Antibody variants against a Pseudonocardia carrier domain

The target was the carrier domain-containing protein from Pseudonocardia.

Target sequence: MTTLTDDDARAIVLDALRAVAPGPELDALGPHDDLRDTLGLDSLDFLAVVRRVSERSGRRIEEDDYGRLGDLEGWVALLAGGG

Starting antibody Fv, with each chain numbered sequentially: VH: EVQLVESGGGLVQPGGSLRLSCAASGFTLHYDLMNWVRQAPGKGLEWVGEIFDVDVFDTTHYAESVKGRFTISRDDSKNSLYLQMNSLKTEDTAVYYCARVTVELLSDDGLEFGFDPWGQGTTVTVSS VL: DIVMTQTPLSLSVTPGQPASISCKSSQSLPRIRIHNPMNWVLQKPGQSPQRLIYEDPKRVSGVPDRFSGSGSGTDFTLKISRVEAEDVGVYYCMQFRRPKTFGQGTKLEIK

In silico complex, binder last:
Amino acid sequence: MTTLTDDDARAIVLDALRAVAPGPELDALGPHDDLRDTLGLDSLDFLAVVRRVSERSGRRIEEDDYGRLGDLEGWVALLAGGG
Amino acid sequence: EVQLVESGGGLVQPGGSLRLSCAASGFTLHYDLMNWVRQAPGKGLEWVGEIFDVDVFDTTHYAESVKGRFTISRDDSKNSLYLQMNSLKTEDTAVYYCARVTVELLSDDGLEFGFDPWGQGTTVTVSS
Amino acid sequence: DIVMTQTPLSLSVTPGQPASISCKSSQSLPRIRIHNPMNWVLQKPGQSPQRLIYEDPKRVSGVPDRFSGSGSGTDFTLKISRVEAEDVGVYYCMQFRRPKTFGQGTKLEIK
């Protein structure tokens, strides 16, 4: 497990989101915006994001974590909080 | 080895109910997007529905032909997927498969989706 | 719903000869980066469906070198360079956007 800064974690998550939902909604994404509603993500998109983030960060993402991954700050807190 | 095994098929009258099970071994269901797919006798494959984890993207989605009559659920403690089928019609007669969606990263960070594995199927016959 | 249309619906091929199966979608299936969101499924006689692994420069080893896939947008092709007896079965293309849909299937037989 690699401990990440908030900025590194955010970059990893935004890159993963861009792979499934590129466009102006992502460019304008606020840290507390609901990802599913704002970006129109379905279950396939979410699974793709989890897989990419897990590989890039080295962090195992568990089912218990999913409830905190509704917005960008929840993702960043999960990834950067592992230190 | 990674494996899915369906069970619970049988003969049922129109208007009846059946519950199908899909037991997973060699992997844990908790990160996976699980699906039911059916194949009527002599016909092609038809997607029935899907389920993904309940906490953030707690969604089940169904083909229009089964919506309101079929319910997909899972029990992570038993590593199993279920299909509850109600108000069955003769057109629901089919072999029912469960299948896992895989997502693989390619060497250039591209993504590839697939159904792997598929189960062996369980047969549902809806007939008077 | 995205309709997947396969042609031909049936092929009869001499062993060792090539085969080609076309799949067209009713809507564009945009690539997410350089990966297409479409897949091929094979159902051999009397068996359950299985994922078809085909040649792609970015895929890891274990791919039979006889199968290759190509295409983007609405037009996709699966090619078999040399058909063998073990290749008989029904080939389905499918797409993963909701609702997930399959082509009608292409039955491959040996003549």
């Amino acid at each position: 497990m690699t401990t990440l800064t908030d900025d590194d974690a955010r970059a990893i998550v935004l890159d993963a989101l861009r792979a499934v939902a590129p466009g102006p909604e992502l460019d304008a994404l606020g840290p507390h915006d609901d990802l599913r509603d704002t970006l129109g993500l379905d279950s396939l998109d979410f699974l793709a994001v989890v897989r990419r983030v897990s590989e890039r960060s080295g962090r195992r993402i568990e089912e218990d974590d999913y409830g905190r991954l509704g917005d960008l700050e929840g993702w960043v807190a999960l990834l950067a909080g592992g230190g | 080895e990674v494996q899915l095994v369906e069970s619970g098929g049988g003969l049922v009258q129109p208007g009846g109910s059946l519950r199908l099970s899909c037991a997973a071994s060699g992997f844990t269901l908790h990160y996976d997007l699980m699906n039911w797919v059916r194949q009527a006798p002599g016909k092609g494959l038809e997607w029935v529905g899907e389920i993904f984890d309940v906490d953030v993207f707690d969604t089940t989605h169904y083909a229009e032909s089964v919506k309101g009559r079929f319910t997909i659920s899972r029990d992570d403690s038993k590593n199993s997927l279920y299909l509850q089928m109600n108000s069955l019609k003769t057109e629901d007669t089919a072999v029912y498969y469960c299948a896992r969606v895989t997502v693989e990263l390619l060497s250039d960070d591209g993504l590839e989706f697939g159904f792997d594995p598929w189960g062996q199927g369980t047969t549902v016959t809806v007939s008077s | 719903d995205i309709v997947m249309t396969q042609t031909p619906l049936s092929l009869s091929v001499t062993p060792g000869q090539p085969a080609s199966i076309s799949c067209k979608s009713s809507q564009s299936l945009p690539r997410i980066r350089i990966h297409n969101p479409m897949n091929w499924v094979l159902q051999k006689p009397g068996q359950s469906p299985q994922r078809l692994i085909y040649e792609d420069p970015k895929r890891v080893s274990g791919v039979p070198d006889r199968f290759s896939g190509s295409g983007s947008g609405t037009d996709f092709t699966l090619k078999i360079s040399r058909v063998e007896a073990e290749d008989v079965g029904v080939y389905y293309c499918m797409q993963f956007r909701r609702p997930k849909t399959f082509g009608q299937g292409t039955k491959l037989e040996i003549k």

All structures and binding effects described here were computed, and none was measured.

1. The first candidate changed light arginine 97 to lysine in CDR-L3, where the arginine formed a salt bridge with target Asp45. The change was predicted to be tolerated but no improvement, so the starting design remained the current lead. Lysine made no stable target contact, suggesting that this bridge alone was dispensable.

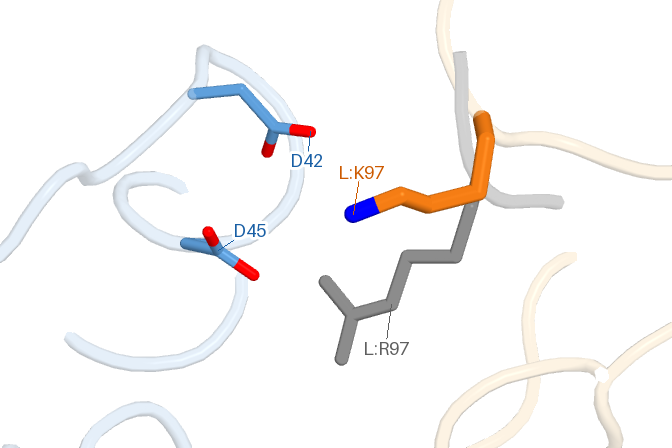
Light arginine 97 to lysine near target Asp42 and Asp45, with the old side chain gray, the new one orange and target residues blue. Each close-up shows one of several predicted models, with close polar atoms joined by dashes; the text follows the consensus of the predictions, so the two can differ.

2. Next came heavy aspartate 109 to glutamine in CDR-H3. The aspartate lay against target Arg52 and made a backbone hydrogen bond to it. This change was expected to reduce affinity. The complex could not be modelled reliably, leaving the cause unclear.

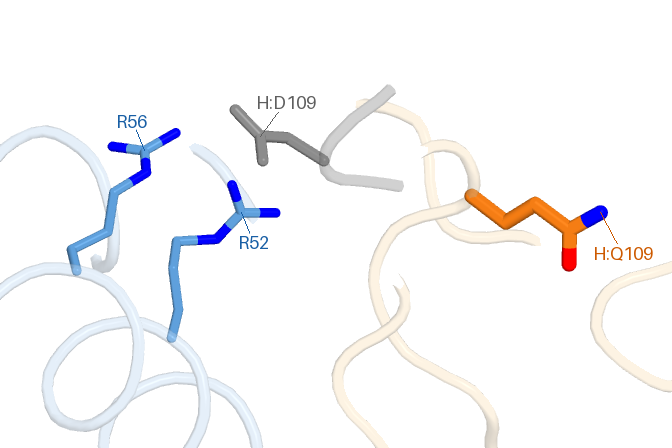
Heavy aspartate 109 to glutamine, overlaid on the earlier pose, with target Arg52 and Arg56.

3. This candidate combined heavy phenylalanine 52 to valine in CDR-H2 with heavy valine 101 to phenylalanine in CDR-H3. Phe52 sat against target Ser43, Phe46, Leu47 and Tyr66, while Val101 only grazed target Leu44 and Leu47. The pair was predicted to be damaging, and no dependable binding geometry emerged. Lost packing at 52 or crowding at 101 could have been responsible.

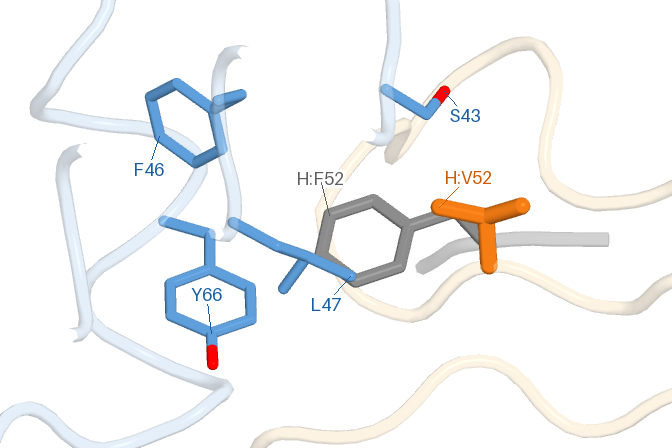
Heavy phenylalanine 52 to valine among target Ser43, Phe46, Leu47 and Tyr66.

4. Changing heavy phenylalanine 52 to tyrosine added a hydroxyl to the ring that touched target Ser43, Phe46, Leu47 and Tyr66. It was expected to reduce affinity. The new contacts were uncertain, but this largely nonpolar patch may have lacked either room or a hydrogen-bonding partner for the hydroxyl.

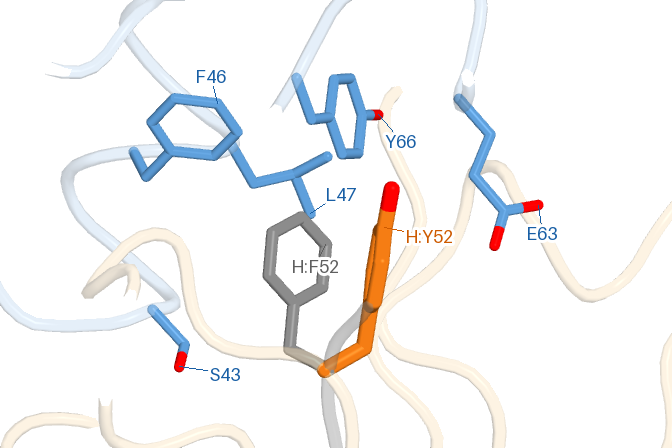
Heavy phenylalanine 52 to tyrosine, overlaid on the earlier pose, with target Phe46, Leu47 and Tyr66.

5. In CDR-L1, light isoleucine 32 to valine shortened a residue with no consistent target contact. Predicted affinity stayed about level, and the change was not kept. Valine brushed target Ala19 and light Arg33 settled against the same alanine, contacts that apparently added little.

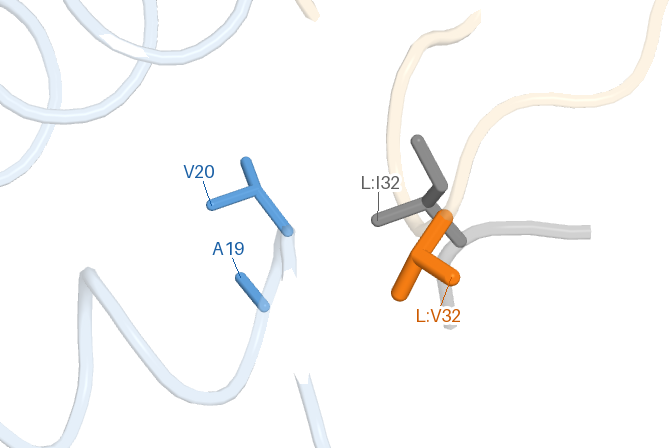
Light isoleucine 32 to valine beside target Ala19 and Val20.

6. Heavy valine 101 to lysine was paired with light arginine 98 to tyrosine in CDR-L3. The valine skimmed target Leu44 and Leu47, and the arginine skimmed target Asp42 and Ser43. Together the changes were predicted to be damaging, with no reliable placement on the target. A charge beside leucines may have been costly, though the tyrosine could also have been to blame.

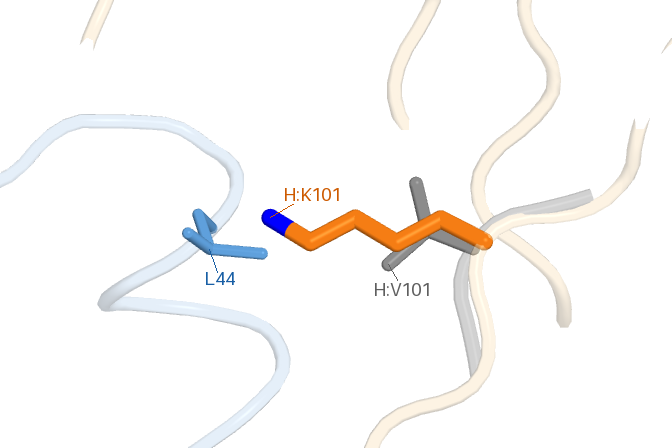
Heavy valine 101 to lysine, overlaid on the earlier pose, with target Leu44.

7. Heavy aspartate 109 to tyrosine put an aromatic ring at the CDR-H3 position that contacted target Arg52. The substitution was expected to reduce affinity. No trustworthy model of the complex resulted, so the contacts offered no explanation.

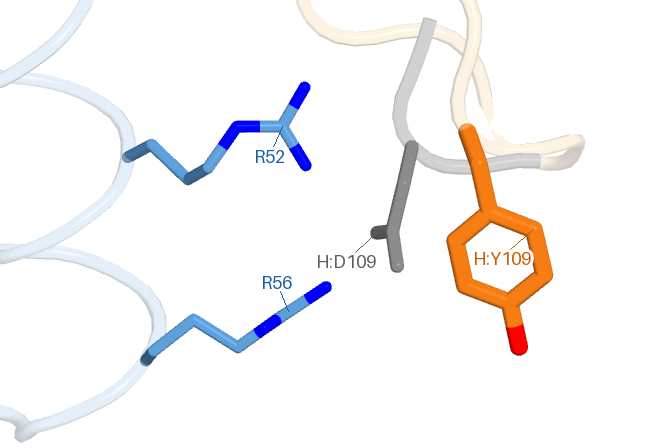
Heavy aspartate 109 to tyrosine, overlaid on the earlier pose, near target Arg52 and Arg56.

8. Heavy aspartate 109 to methionine replaced the same neighbour of target Arg52 with a flexible, nonpolar residue. This was predicted to be tolerated, without displacing the current lead. Methionine rested on target Glu55, light Ile34 met target Arg52, and heavy Asp32 came near the like-charged target Glu63. Because methionine gave up both the charge and the hydrogen bond, neither loss alone explained the glutamine and tyrosine results.

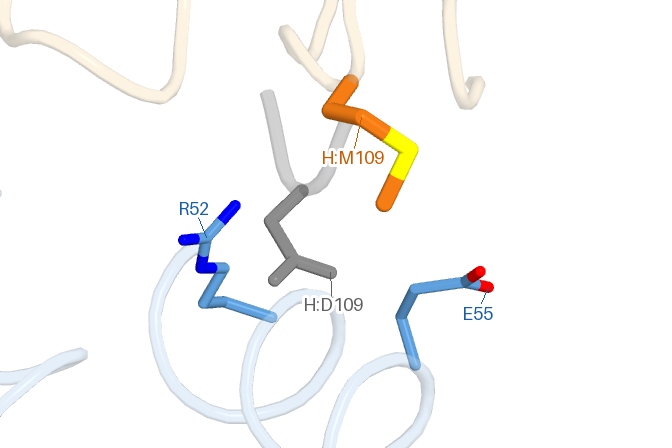
Heavy aspartate 109 to methionine near target Arg52 and Glu55, with the old binder overlaid on the new pose.

9. In CDR-H2, heavy aspartate 55 to proline altered a residue lying against target Gly67. The change was expected to enhance affinity, and this candidate became the current lead. Proline kept the Gly67 contact, while light Arg33 gained one with target Ala19. It may have helped by stiffening the loop or by removing a negative charge near target Glu63.

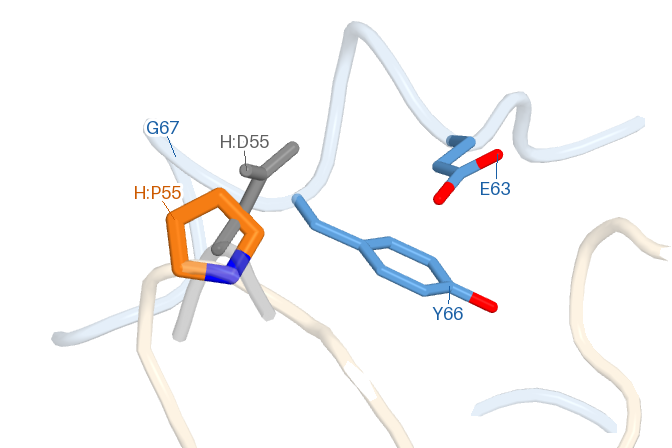
Heavy aspartate 55 to proline with target Glu63, Tyr66 and Gly67.

10. Heavy valine 103 to tyrosine in CDR-H3 came with light arginine 97 to histidine. In the current lead, the valine touched target Leu47 and Arg51, and the arginine formed salt bridges with target Asp42 and Asp45. The combination was predicted to be severely damaging and gave no credible bound arrangement. Excess bulk against the target helix, loss of the bridges, or both could have accounted for it.

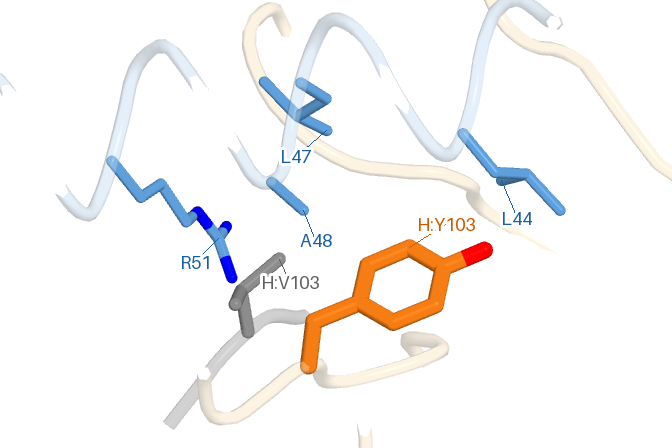
Heavy valine 103 to tyrosine with target Leu44, Leu47, Ala48 and Arg51.

11. The next candidate carried heavy aspartate 58 to arginine in CDR-H2 and heavy valine 101 to leucine. Both original residues made only glancing contact, Asp58 with target Arg36 and Val101 with target Leu44 and Leu47. The pair was expected to enhance affinity greatly, and both changes entered the current lead. Leucine packed against target Leu44, and heavy His30 reached target Glu63. Arg58 still only grazed Arg36, and this candidate alone could not show which change mattered.

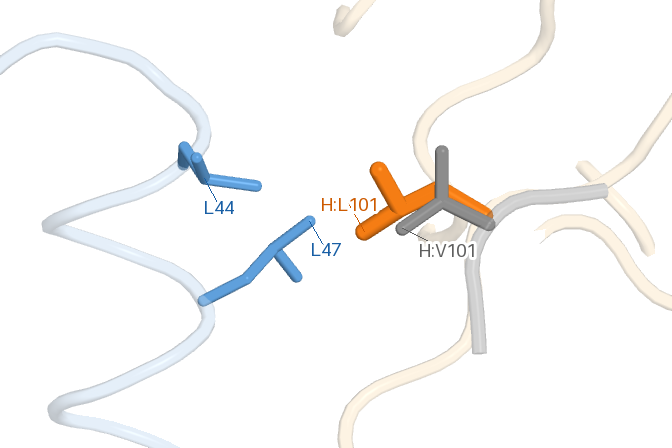
Heavy valine 101 to leucine beside target Leu44 and Leu47.

12. Heavy tyrosine 31 to phenylalanine removed the hydroxyl from a CDR-H1 ring resting on target Tyr66. The change was predicted to be neutral, so tyrosine stayed. Phenylalanine touched target Glu63 and Tyr66, while heavy His30 lost Glu63 and heavy Pro55 lost target Gly67. The ring alone seemed sufficient in this setting.

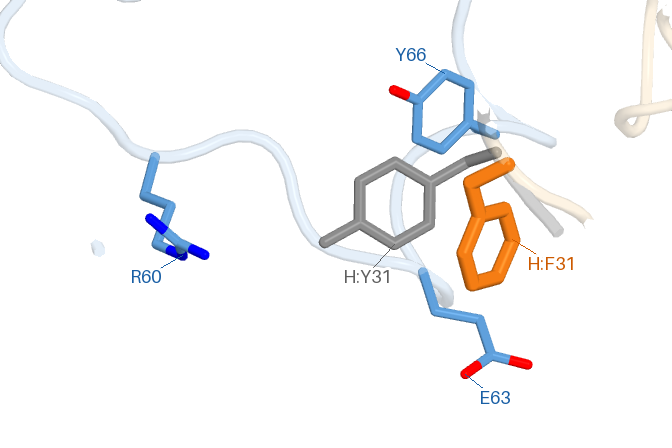
Heavy tyrosine 31 to phenylalanine with target Arg60, Glu63 and Tyr66.

13. Heavy leucine 101 to valine reverted the residue lying against target Leu44 while retaining heavy Arg58. The reversion was predicted to be tolerated, and the current lead kept leucine. Valine again just skimmed target Leu44 and Leu47, and heavy Leu33 picked up a Leu44 contact. This pointed to aspartate 58 to arginine as the main source of the earlier gain, although its marginal contact with another arginine did not explain why.

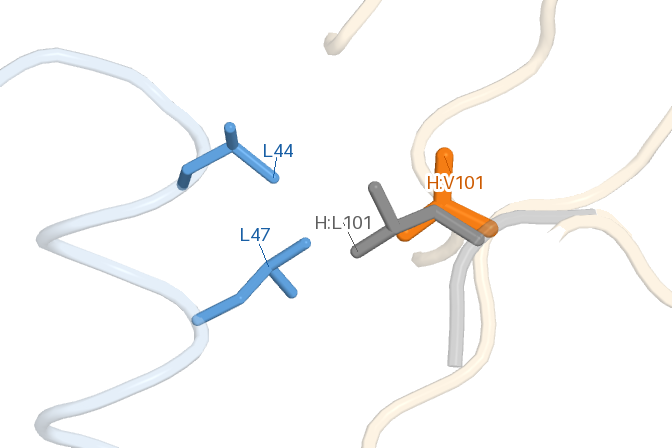
Heavy leucine 101 to valine beside target Leu44 and Leu47.

14. Heavy valine 103 to glutamate introduced an acid where valine lay against target Arg51 and made a backbone hydrogen bond to it. This was expected to reduce affinity sharply. Glutamate stayed against Arg51 and formed a salt bridge, but the backbone bond disappeared, as did the contact between heavy His30 and target Glu63. The bridge probably failed to repay the cost of stripping water from a carboxylate near target Leu47 and Ala48.

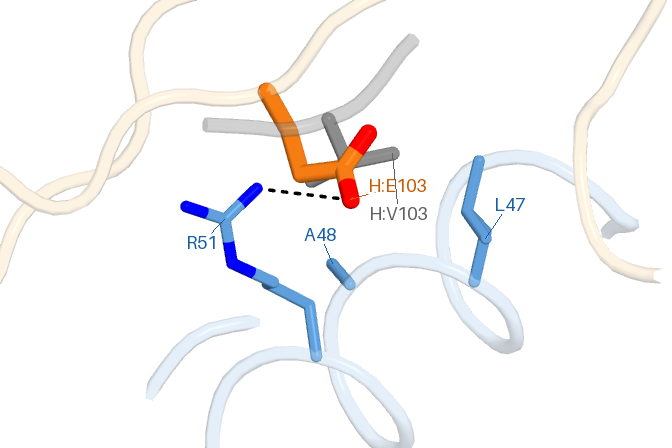
Heavy valine 103 to glutamate with target Leu47, Ala48 and Arg51.

15. In CDR-H2, heavy phenylalanine 57 to serine replaced a ring touching target Arg36, Leu41, Asp42, Ser43 and Phe46. The change was predicted to be highly damaging. Serine scarcely reached Arg36 and Ser43, and heavy Val56 lost its contact with target Leu69. The small polar side chain likely left the ring's space unfilled.

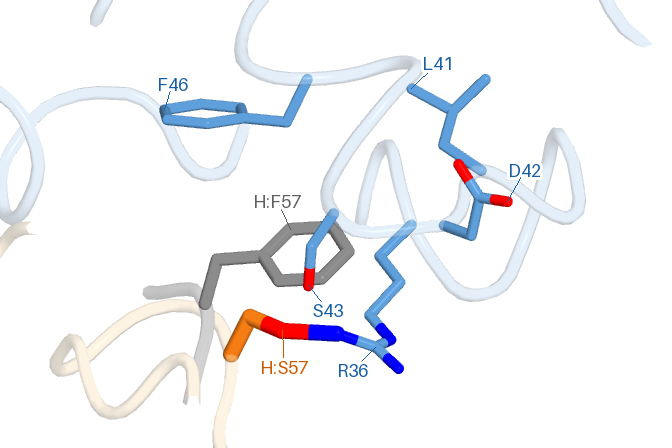
Heavy phenylalanine 57 to serine among target Arg36, Leu41, Asp42, Ser43 and Phe46.

16. Heavy leucine 33 to glutamine in CDR-H1 accompanied heavy phenylalanine 57 to tryptophan. The leucine touched target Ser43 and Leu47, and the phenylalanine occupied the patch around target Leu41 and Phe46. A large reduction in affinity was expected. Glutamine hydrogen-bonded to Ser43 but lost Leu47, while tryptophan retained the old ring's partners. Elsewhere, heavy Tyr31 left target Tyr66, heavy Leu111 met target Arg51, and light Ile32 met target Val20. Either added polarity at 33 or added bulk at 57 may have disturbed the fit.

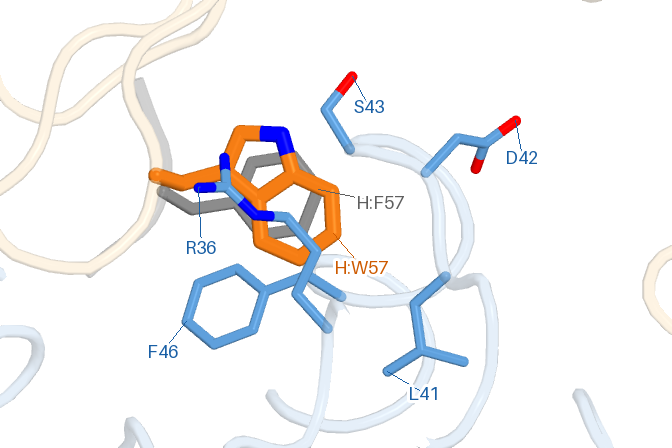
Heavy phenylalanine 57 to tryptophan among target Arg36, Leu41, Asp42, Ser43 and Phe46.

17. Heavy leucine 105 to tryptophan enlarged a CDR-H3 residue that leaned on target Glu55. It was predicted to be advantageous and joined the current lead. Tryptophan spread across target Ala19, Arg51 and Arg52 and hydrogen-bonded to the backbone of target Ala48. Heavy Asp32 gained a salt bridge with Arg51, heavy Val103 reached Ala48, and heavy Asp108 took over from Asp109 in bonding to Arg52. The broad indole ring and its hydrogen-bond donor plausibly outweighed contacts lost at heavy Pro55 and Leu101.

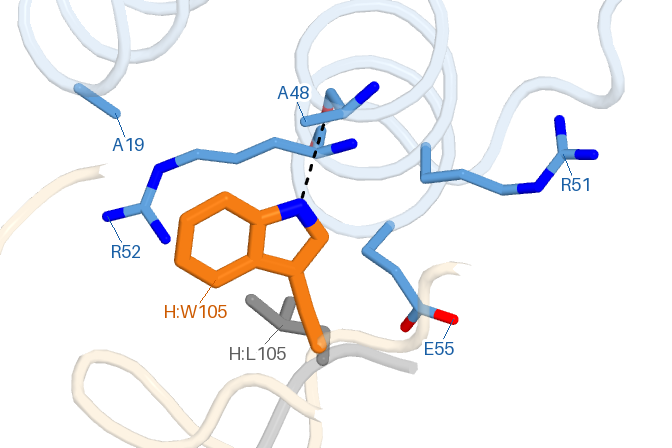
Heavy leucine 105 to tryptophan with target Ala19, Ala48, Arg51, Arg52 and Glu55.

The best design overall carried four heavy-chain changes: aspartate 55 to proline, aspartate 58 to arginine, valine 101 to leucine and leucine 105 to tryptophan. Together they were expected to enhance affinity greatly over the start, and the interface was modelled with confidence.

Final sequence: VH: EVQLVESGGGLVQPGGSLRLSCAASGFTLHYDLMNWVRQAPGKGLEWVGEIFDVPVFRTTHYAESVKGRFTISRDDSKNSLYLQMNSLKTEDTAVYYCARLTVEWLSDDGLEFGFDPWGQGTTVTVSS VL: DIVMTQTPLSLSVTPGQPASISCKSSQSLPRIRIHNPMNWVLQKPGQSPQRLIYEDPKRVSGVPDRFSGSGSGTDFTLKISRVEAEDVGVYYCMQFRRPKTFGQGTKLEIK

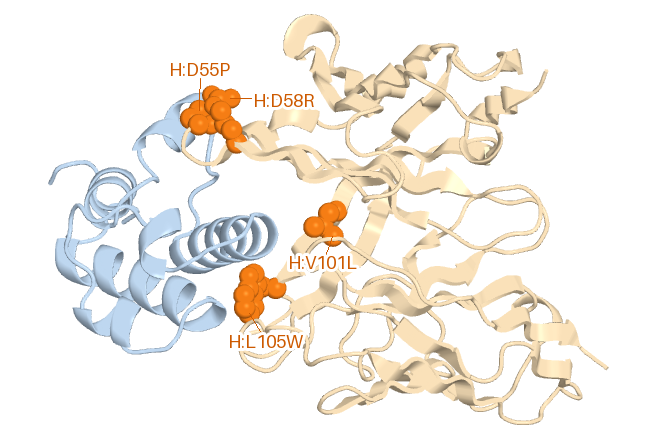
The whole final complex, with the target pale blue, the binder pale orange and side chains that differ from the start as orange spheres.

For this target, the predictions favored a nonpolar core against the helix beginning at Ser43. Heavy Phe52 and Phe57 covered target Ser43 and Phe46, heavy Val103 met target Leu47 and Ala48, and heavy Phe113 joined light Ile32 and Pro37 around target Leu44. They also favored tryptophan at heavy 105 against target Arg51 and Arg52, proline at heavy 55, and arginine over aspartate at heavy 58, the last for no evident structural reason. Heavy 31 accepted tyrosine or phenylalanine, and heavy 101 accepted valine or leucine.

Complementary charges bordered that core in the final model: heavy Asp32 with target Arg51, heavy Asp108 with target Arg52 and Arg56, and light Arg97 with target Asp42 and Asp45, though lysine had been tolerated at light 97 in the starting design. The predictions argued against a small polar residue at heavy 57, a hydroxyl on the ring at heavy 52, glutamine or tyrosine at heavy 109, and glutamate at heavy 103, even when it formed a salt bridge.